Designing a minibinder for a GrpB family protein

The target is a GrpB family protein from Sphingomonadales, possibly a single domain of it. Its binding site is a largely helical surface that mixes hydrophobic and charged side chains.

Target sequence: MSEAIELAPYDPHWPNAYAEEAERLSQTLAHALLALHHIGSTSVPGLIAKPVIDMLGEALDLAAVDACKPALANLGYLARGANGIPGRRYFEKRDGAGKRTHHLHIFATSSQEIGRHLTFRDRLRANPALAADYGELKLAILARGIERREDYQQAKADFIARASRAQ

Starting binder, 78 residues: QSASSRNYKRVRIDVHFPPAPDTLSDDELAEIKRLSRRFFRKHGFDAEFVITNLTEENLEAFADDALEKALDLLAEQQ

Modelled complex:
């Protein structure tokens, strides 16, 4: 029961949080990654999101990424393998309290998943009304049921209150 | 057959996950489909969802996939 829905209003510092981590990853994965991108809901201005930075990495050779597991572990990344998506290398980073802060998704450069994620992000960035409707759908799906509906109503109320106060 | 004066484009949306324990109940699945259809109707589509192996752990992935499919459909209307 203690796992409440942790959706938050868009935080304009999320792009900076991405950029800081991207710098660390670029240094650690210099020759394994060809590119790194901010993706997911935190990459879309104005979109309600879990405050977890999702990142998409492009690699020429996933074996080179696998060889970087110890270096990624030193940055706090736990390797999760494909974690249900063929061709993905998935890593989770947590803070000292055990809360997830970053997700790293790496695909080979030939993967159609790269374009899919980037097009998804770019279309939401270009369409604030669609992004808002998607945020509402996500909230509703994650909060279904009586107990989950109560969590959803509270998360929505908290979001609206924060949005009303935020600058 | 429909008496509706409004025509949404009818589409079928398939979302299939690997087999897993603790799939959502029929009532929970119906609620997820209802919410998803409402989202699609806001954007011009009357969607029929066929979903397998939906769990608490893959709900967010489902939502992301549904949005991606909506974006693809909207692009096709151009």
């Amino acid at each position: 029961m203690s796992e409440a829905i942790e959706l938050a209003p868009y935080d304009p510092h999320w792009p900076n949080a991405y950029a800081e981590e991207a710098e660390r990853l670029s240094q650690t994965l210099a020759h394994a990654l060809l590119a790194l991108h901010h993706i997911g809901s935190t990459s879309v201005p104005g979109l309600i999101a879990k405050p977890v930075i999702d990142m998409l990495g492009e690699a020429l050779d996933l074996a080179a990424v696998d060889a970087c597991k110890p270096a990624l572990a030193n940055l706090g990344y736990l390797a999760r393998g494909a974690n249900g998506i063929p061709g993905r290398r998935y890593f989770e980073k947590r803070d000292g309290a055990g809360k997830r802060t970053h997700h790293l998704h790496i695909f080979a450069t030939s993967s159609q998943e790269i374009g899919r994620h980037l097009t998804f992000r770019d279309r939401l960035r270009a369409n604030p009304a669609l992004a808002a409707d998607y945020g509402e759908l996500k909230l509703a799906i994650l909060a279904r049921g009586i107990e989950r509906r109560e969590d959803y109503q509270q998360a929505k109320a908290d979001f609206i209150a924060r949005a009303s106060r935020a600058q | 057959q429909s008496a509706s004066s409004r025509n949404y484009k009818r589409v079928r949306i398939d979302v299939h996950f690997p087999p897993a324990p603790d799939t959502l109940s029929d009532d929970e699945l119906a609620e997820i489909k209802r919410l998803s259809r409402r989202f699609f109707r806001k954007h011009g589509f009357d969607a029929e969802f066929v979903i397998t192996n939906l769990t608490e752990e893959n709900l967010e992935a489902f939502a992301d996939d549904a949005l991606e499919k909506a974006l693809d459909l909207l692009a096709e209307q151009q």

At the start, the binder's first helix lies along target residues from Leu130 to Arg144, while its second reaches from Arg116 to Ile141 on the target. Every mutation below is in the binder. All structures, gains, losses and ties are computed estimates, not measurements.

Would a candidate with tyrosine in place of Leu35, histidine in place of Phe39 and tyrosine in place of Asp72 bind better or worse than the starting design? Far worse, by prediction. Originally, Leu35 touches target Ala140, Phe39 rests against target Leu130, Asp133, Tyr134 and Leu137, and Asp72 pairs with target Arg123. The candidate cannot be placed reliably on the target, so its contacts are unknown, and no single mutation can be blamed.

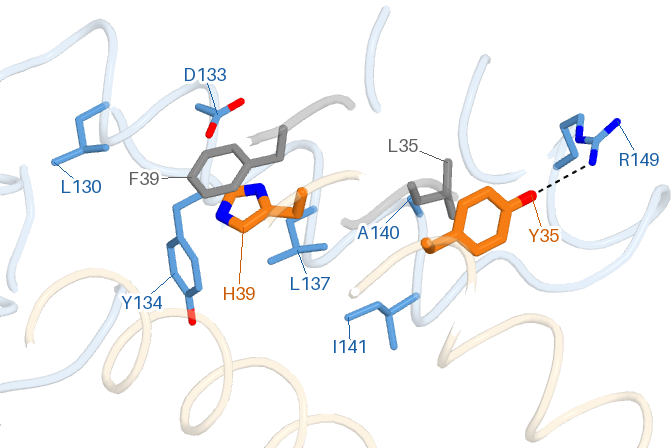
Histidine in place of Phe39 and tyrosine in place of Leu35, with old side chains gray, new ones orange and target residues, including Tyr134 and Ala140, blue. Throughout, dashed lines are the polar contacts of just the one model drawn; some don't hold up in repeat predictions, and the text doesn't count them.

How does a candidate with lysine in place of Glu28 bind compared with the current lead, still the starting design? About as well, in the prediction, so the lead stays. Glu28 lies against target Arg144, whereas lysine meets target Gly145 and forms a salt bridge with Glu147. Finding an acidic partner may offset the lost contact.

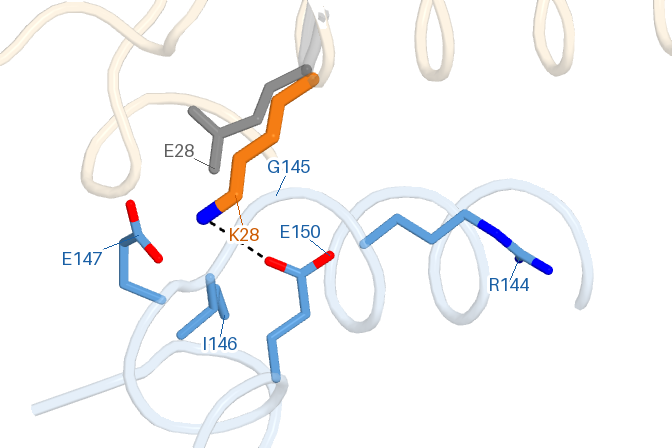
Lysine in place of Glu28 near target Arg144, Gly145 and Glu147, with the old binder overlaid on the new pose.

Would leucine in place of Glu68 make a stronger or a weaker candidate? Neither; predicted binding is about equal, and the mutation is dropped. Leucine keeps the contact with target Phe120 but gives up the salt bridge to Arg116. A hydrophobic neighbour for the ring may compensate.

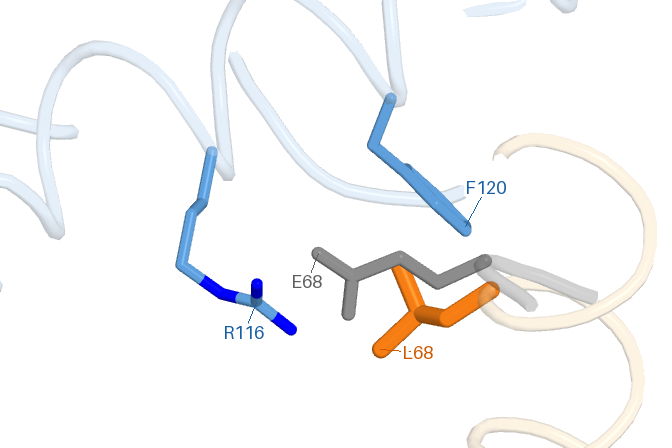
Leucine in place of Glu68, with target Arg116 and Phe120.

Would a candidate with aspartate in place of Glu28 bind better or worse than the current lead? Neither; it is predicted to bind about the same. The shorter acid still lies against target Arg144 and adds a salt bridge to it, without evident benefit. Glu28 stays.

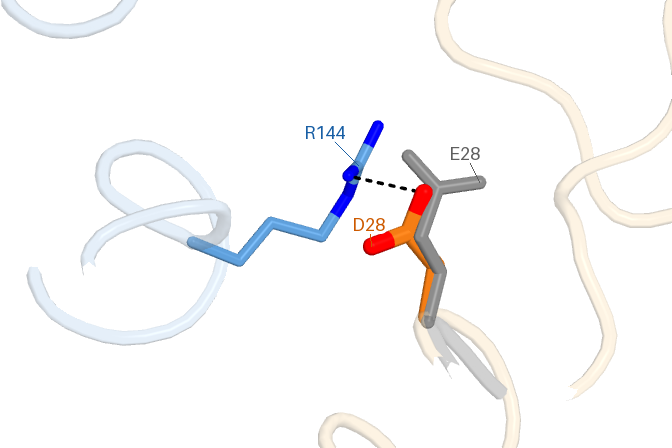
Aspartate in place of Glu28, beside target Arg144.

How does a candidate with proline in place of Leu24 compare? It is expected to bind much as the current lead does, and is set aside. Neither side chain touches the target consistently, and this loop appears to tolerate proline's rigidity.

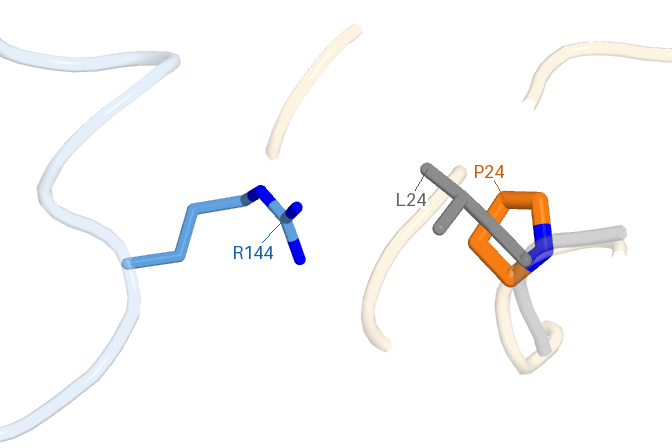
Proline in place of Leu24, with target Arg144.

Would glutamate in place of Asp72 make a stronger or a weaker candidate? Neither; it seems equivalent in predicted binding, so Asp72 remains. The longer acid loses the salt bridge to target Arg123, while binder Leu59 gains contact with target Leu142. That bridge may contribute little, or the changes may cancel.

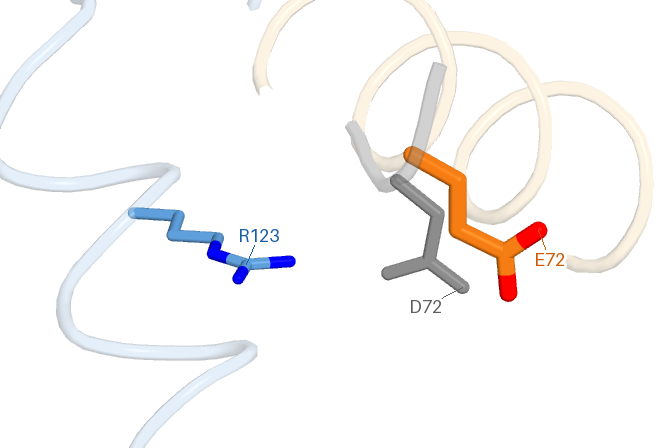
Glutamate in place of Asp72, with target Arg123.

Would a candidate with glutamate in place of Leu24, tyrosine in place of Glu60 and phenylalanine in place of Leu67 bind better or worse? Much worse than the current lead, by prediction. Position 24 still has no lasting contact. Tyr60 trades salt bridges with target Lys50 and Lys138 for contacts with target Ile5, Leu7, Lys50, Leu142 and the Glu6 backbone. Phe67 keeps leucine's partners, but binder Phe39 loses target Leu130. Lost charge pairing or crowding could be responsible; the mutations cannot be separated.

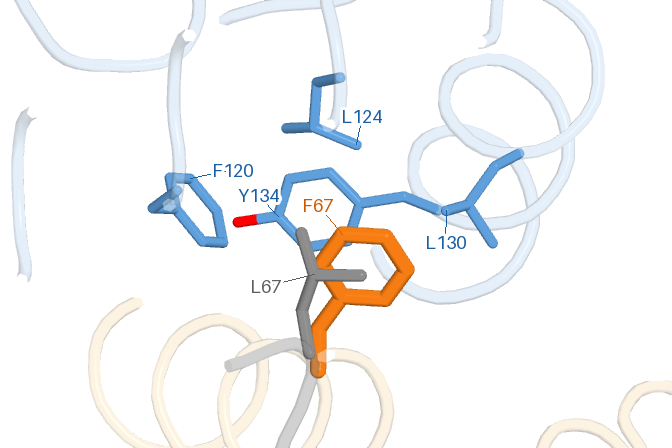
Phenylalanine in place of Leu67, among target Phe120, Leu124, Leu130 and Tyr134.

How does a candidate with phenylalanine in place of Leu59 bind compared with the current lead? More weakly, in the prediction. Early in the second helix, the ring keeps leucine's contact with target Ile141 and also reaches Gly145. These contacts do not explain the decline.

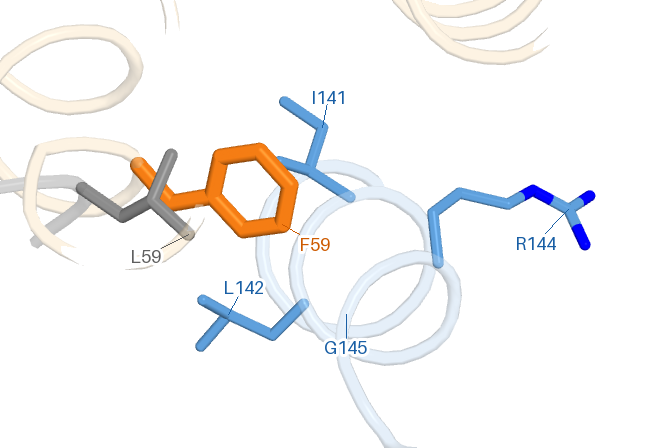
Phenylalanine in place of Leu59, near target Ile141 and Gly145.

Would alanine in place of Leu73 make a stronger or a weaker candidate? Stronger, the prediction suggests, and it becomes the current lead. Neither residue has a lasting target contact, so the effect is probably indirect, perhaps a resettling of the second helix. Binder Lys42 and Leu59 gain packing against target Asp133 and Leu142 respectively, and binder Asp64 adds a backbone hydrogen bond with target Tyr134. Binder Leu67, however, loses target Leu124 and Leu130.

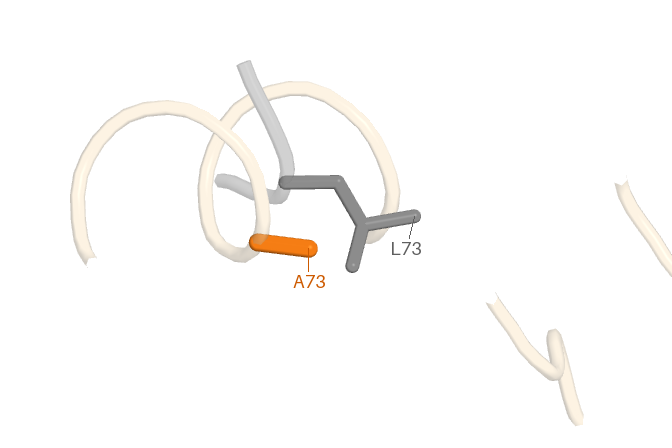
Alanine in place of Leu73, with no target residue near enough to draw.

Would a candidate with tyrosine in place of Ala63 bind better or worse than the current lead? Better, by prediction, and Tyr63 joins Ala73 in the lead. Alanine touches only target Lys138; tyrosine lies against Tyr134, Lys138 and Ile141 and makes a backbone hydrogen bond with Tyr134. The ring plausibly fills space that alanine leaves open, outweighing the loss of binder Glu60's salt bridge to Lys138.

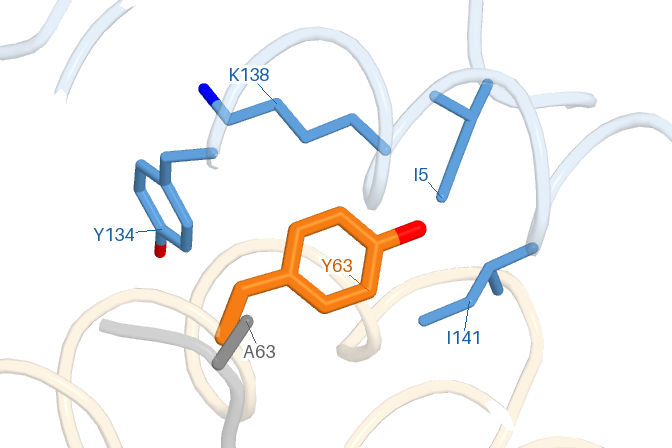
Tyrosine in place of Ala63, with target Tyr134, Lys138 and Ile141.

How does lysine in place of Glu28 affect binding in this lead? The candidate is predicted to bind far more weakly. Here Glu28 forms a salt bridge with target Arg144, and lysine instead puts a positive charge beside that arginine. Repulsion is a likely cause, since in the earlier, neutral case lysine pairs with target Glu147.

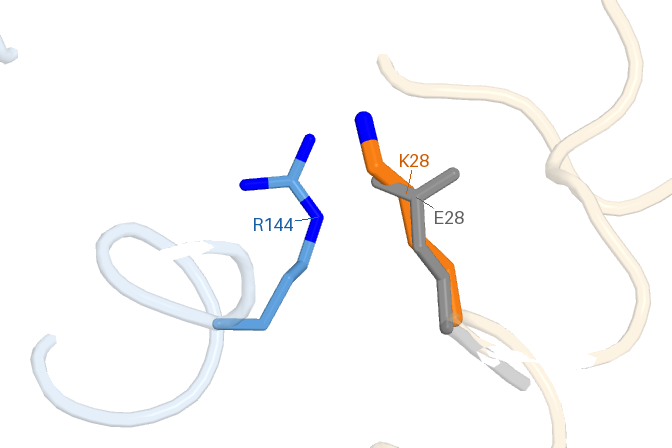
Lysine in place of Glu28, beside target Arg144.

Would glutamine in place of Leu59 make a stronger or a weaker candidate? Weaker, as modelled. Leucine sits against target Ile141, which the polar glutamine only grazes, so poorer hydrophobic packing may be the cost. Salt bridges also shift: target Arg144 loses binder Glu28 and Glu56 and gains binder Glu31.

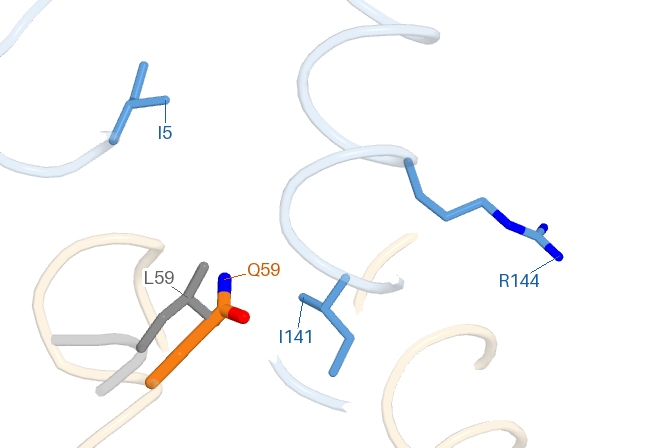
Glutamine in place of Leu59, with target Ile5, Ile141 and Arg144.

Would a candidate with lysine in place of Glu28, methionine in place of Glu56 and phenylalanine in place of Leu59 bind better or worse than the current lead? Better, by prediction, and all three mutations carry forward. In the loop before the second helix, Met56 exchanges a salt bridge with target Arg144 for packing against target Ile5, Ile141, Leu142 and Gly145. Phe59 touches target Lys138 as well as Ile141, while Lys28 gives up the bridge to Arg144 and merely brushes that region. Flexible, nonpolar methionine plausibly suits its patch, but it is never tested alone. The other two mutations have each done harm singly, so context appears to matter.

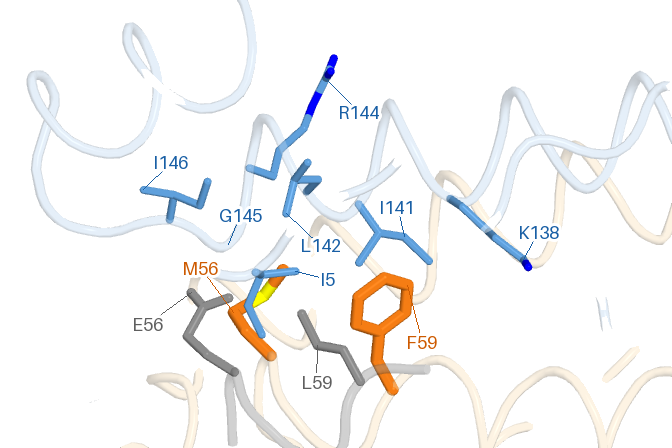
Methionine in place of Glu56 and phenylalanine in place of Leu59, with target Ile5, Lys138, Ile141 and Leu142.

How does a candidate with threonine in place of Asp64 bind compared with the current lead? Far more weakly, in the prediction. Both residues touch target Phe120, but threonine loses aspartate's hydrogen bonding with Tyr134. Its branched, uncharged side chain apparently cannot stand in for the carboxylate, and a new salt bridge from binder Asp65 to target Arg116 does not rescue it.

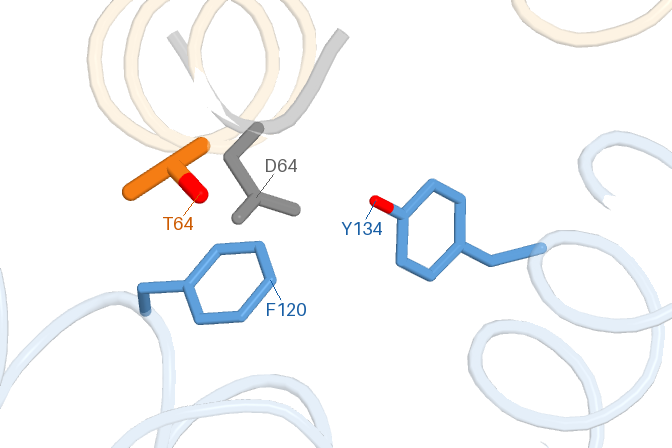
Threonine in place of Asp64, with target Phe120 and Tyr134.

Would valine in place of Leu71 make a stronger or a weaker candidate? Much weaker, as computed. Leucine reaches target Phe120, Arg123 and Leu130, whereas valine retains only Arg123, and binder Asp72 loses its salt bridge to that arginine. Valine is probably too short for this patch, and it generally suits helices less well.

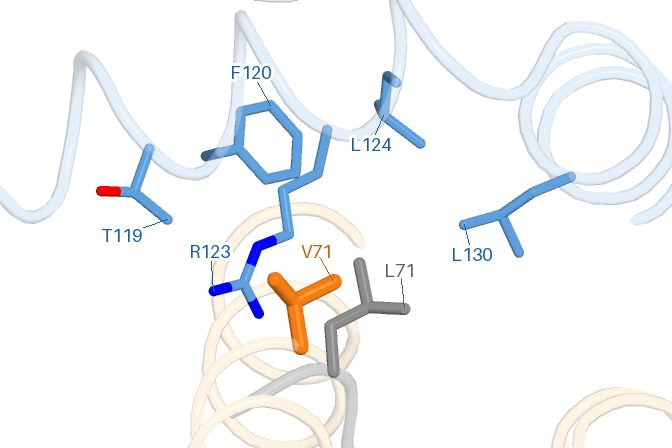
Valine in place of Leu71, with target Phe120, Arg123 and Leu130.

Would a candidate with valine in place of Ile32, isoleucine in place of Phe59 and phenylalanine in place of Leu67 bind better or worse than the current lead? Far worse, by prediction. Each position loses a target partner: Val32 no longer holds Ile141, Ile59 keeps Ile141 but loses Lys138, and Phe67 keeps Phe120 and Leu130 but loses Tyr134. Poorer packing across both helices is a reasonable explanation, though each mutation's share is unknown.

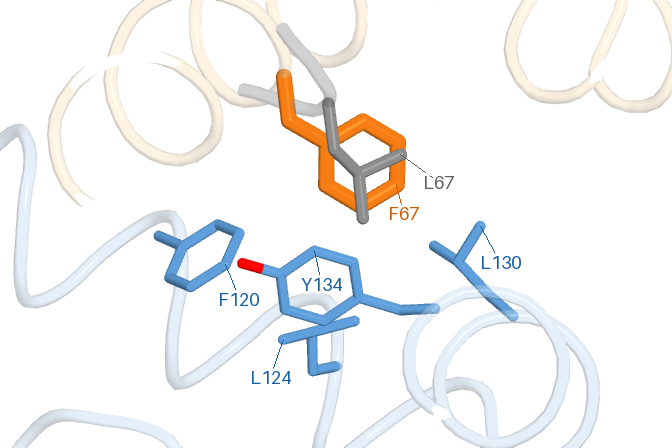
Phenylalanine in place of Leu67, near target Phe120, Leu130 and Tyr134.

The best design overall has lysine in place of Glu28, methionine in place of Glu56, phenylalanine in place of Leu59, tyrosine in place of Ala63 and alanine in place of Leu73. It is predicted to bind far better than the start, with a confidently modelled interface.

Final sequence: QSASSRNYKRVRIDVHFPPAPDTLSDDKLAEIKRLSRRFFRKHGFDAEFVITNLTMENFEAFYDDALEKALDALAEQQ

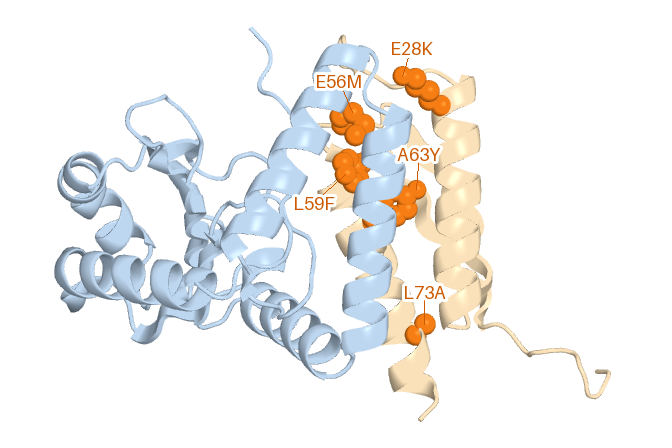
The final complex, with the target pale blue, the binder pale orange and side chains that differ from the start as orange spheres.

The predictions favor a binder that covers two hydrophobic areas of this target. Around target Phe120, Leu130 and Tyr134, they favor binder Phe39, leucines at 67 and 71, and a hydrogen-bonding aspartate at 64. Around target Ile141, they favor tyrosine at binder position 63, with nonpolar Ile32, Leu35, Met56 and Phe59 nearby, the last two supported only in combination with Lys28. Away from the interface, alanine is preferred to leucine at 73.

Charged contacts border this core: binder Glu31 pairs with target Arg144, binder Lys42 with target Asp133, and binder Glu60 with target Lys138. The salt bridges from binder positions 68 and 72 each appear dispensable in the starting design. The predictions argue against valine at 71, threonine at 64, glutamine at 59 and a positive charge held close to target Arg144. Phenylalanine at 67 also merits caution, though it appears only alongside other mutations, as do the replacements at 32, 35, 39 and 60.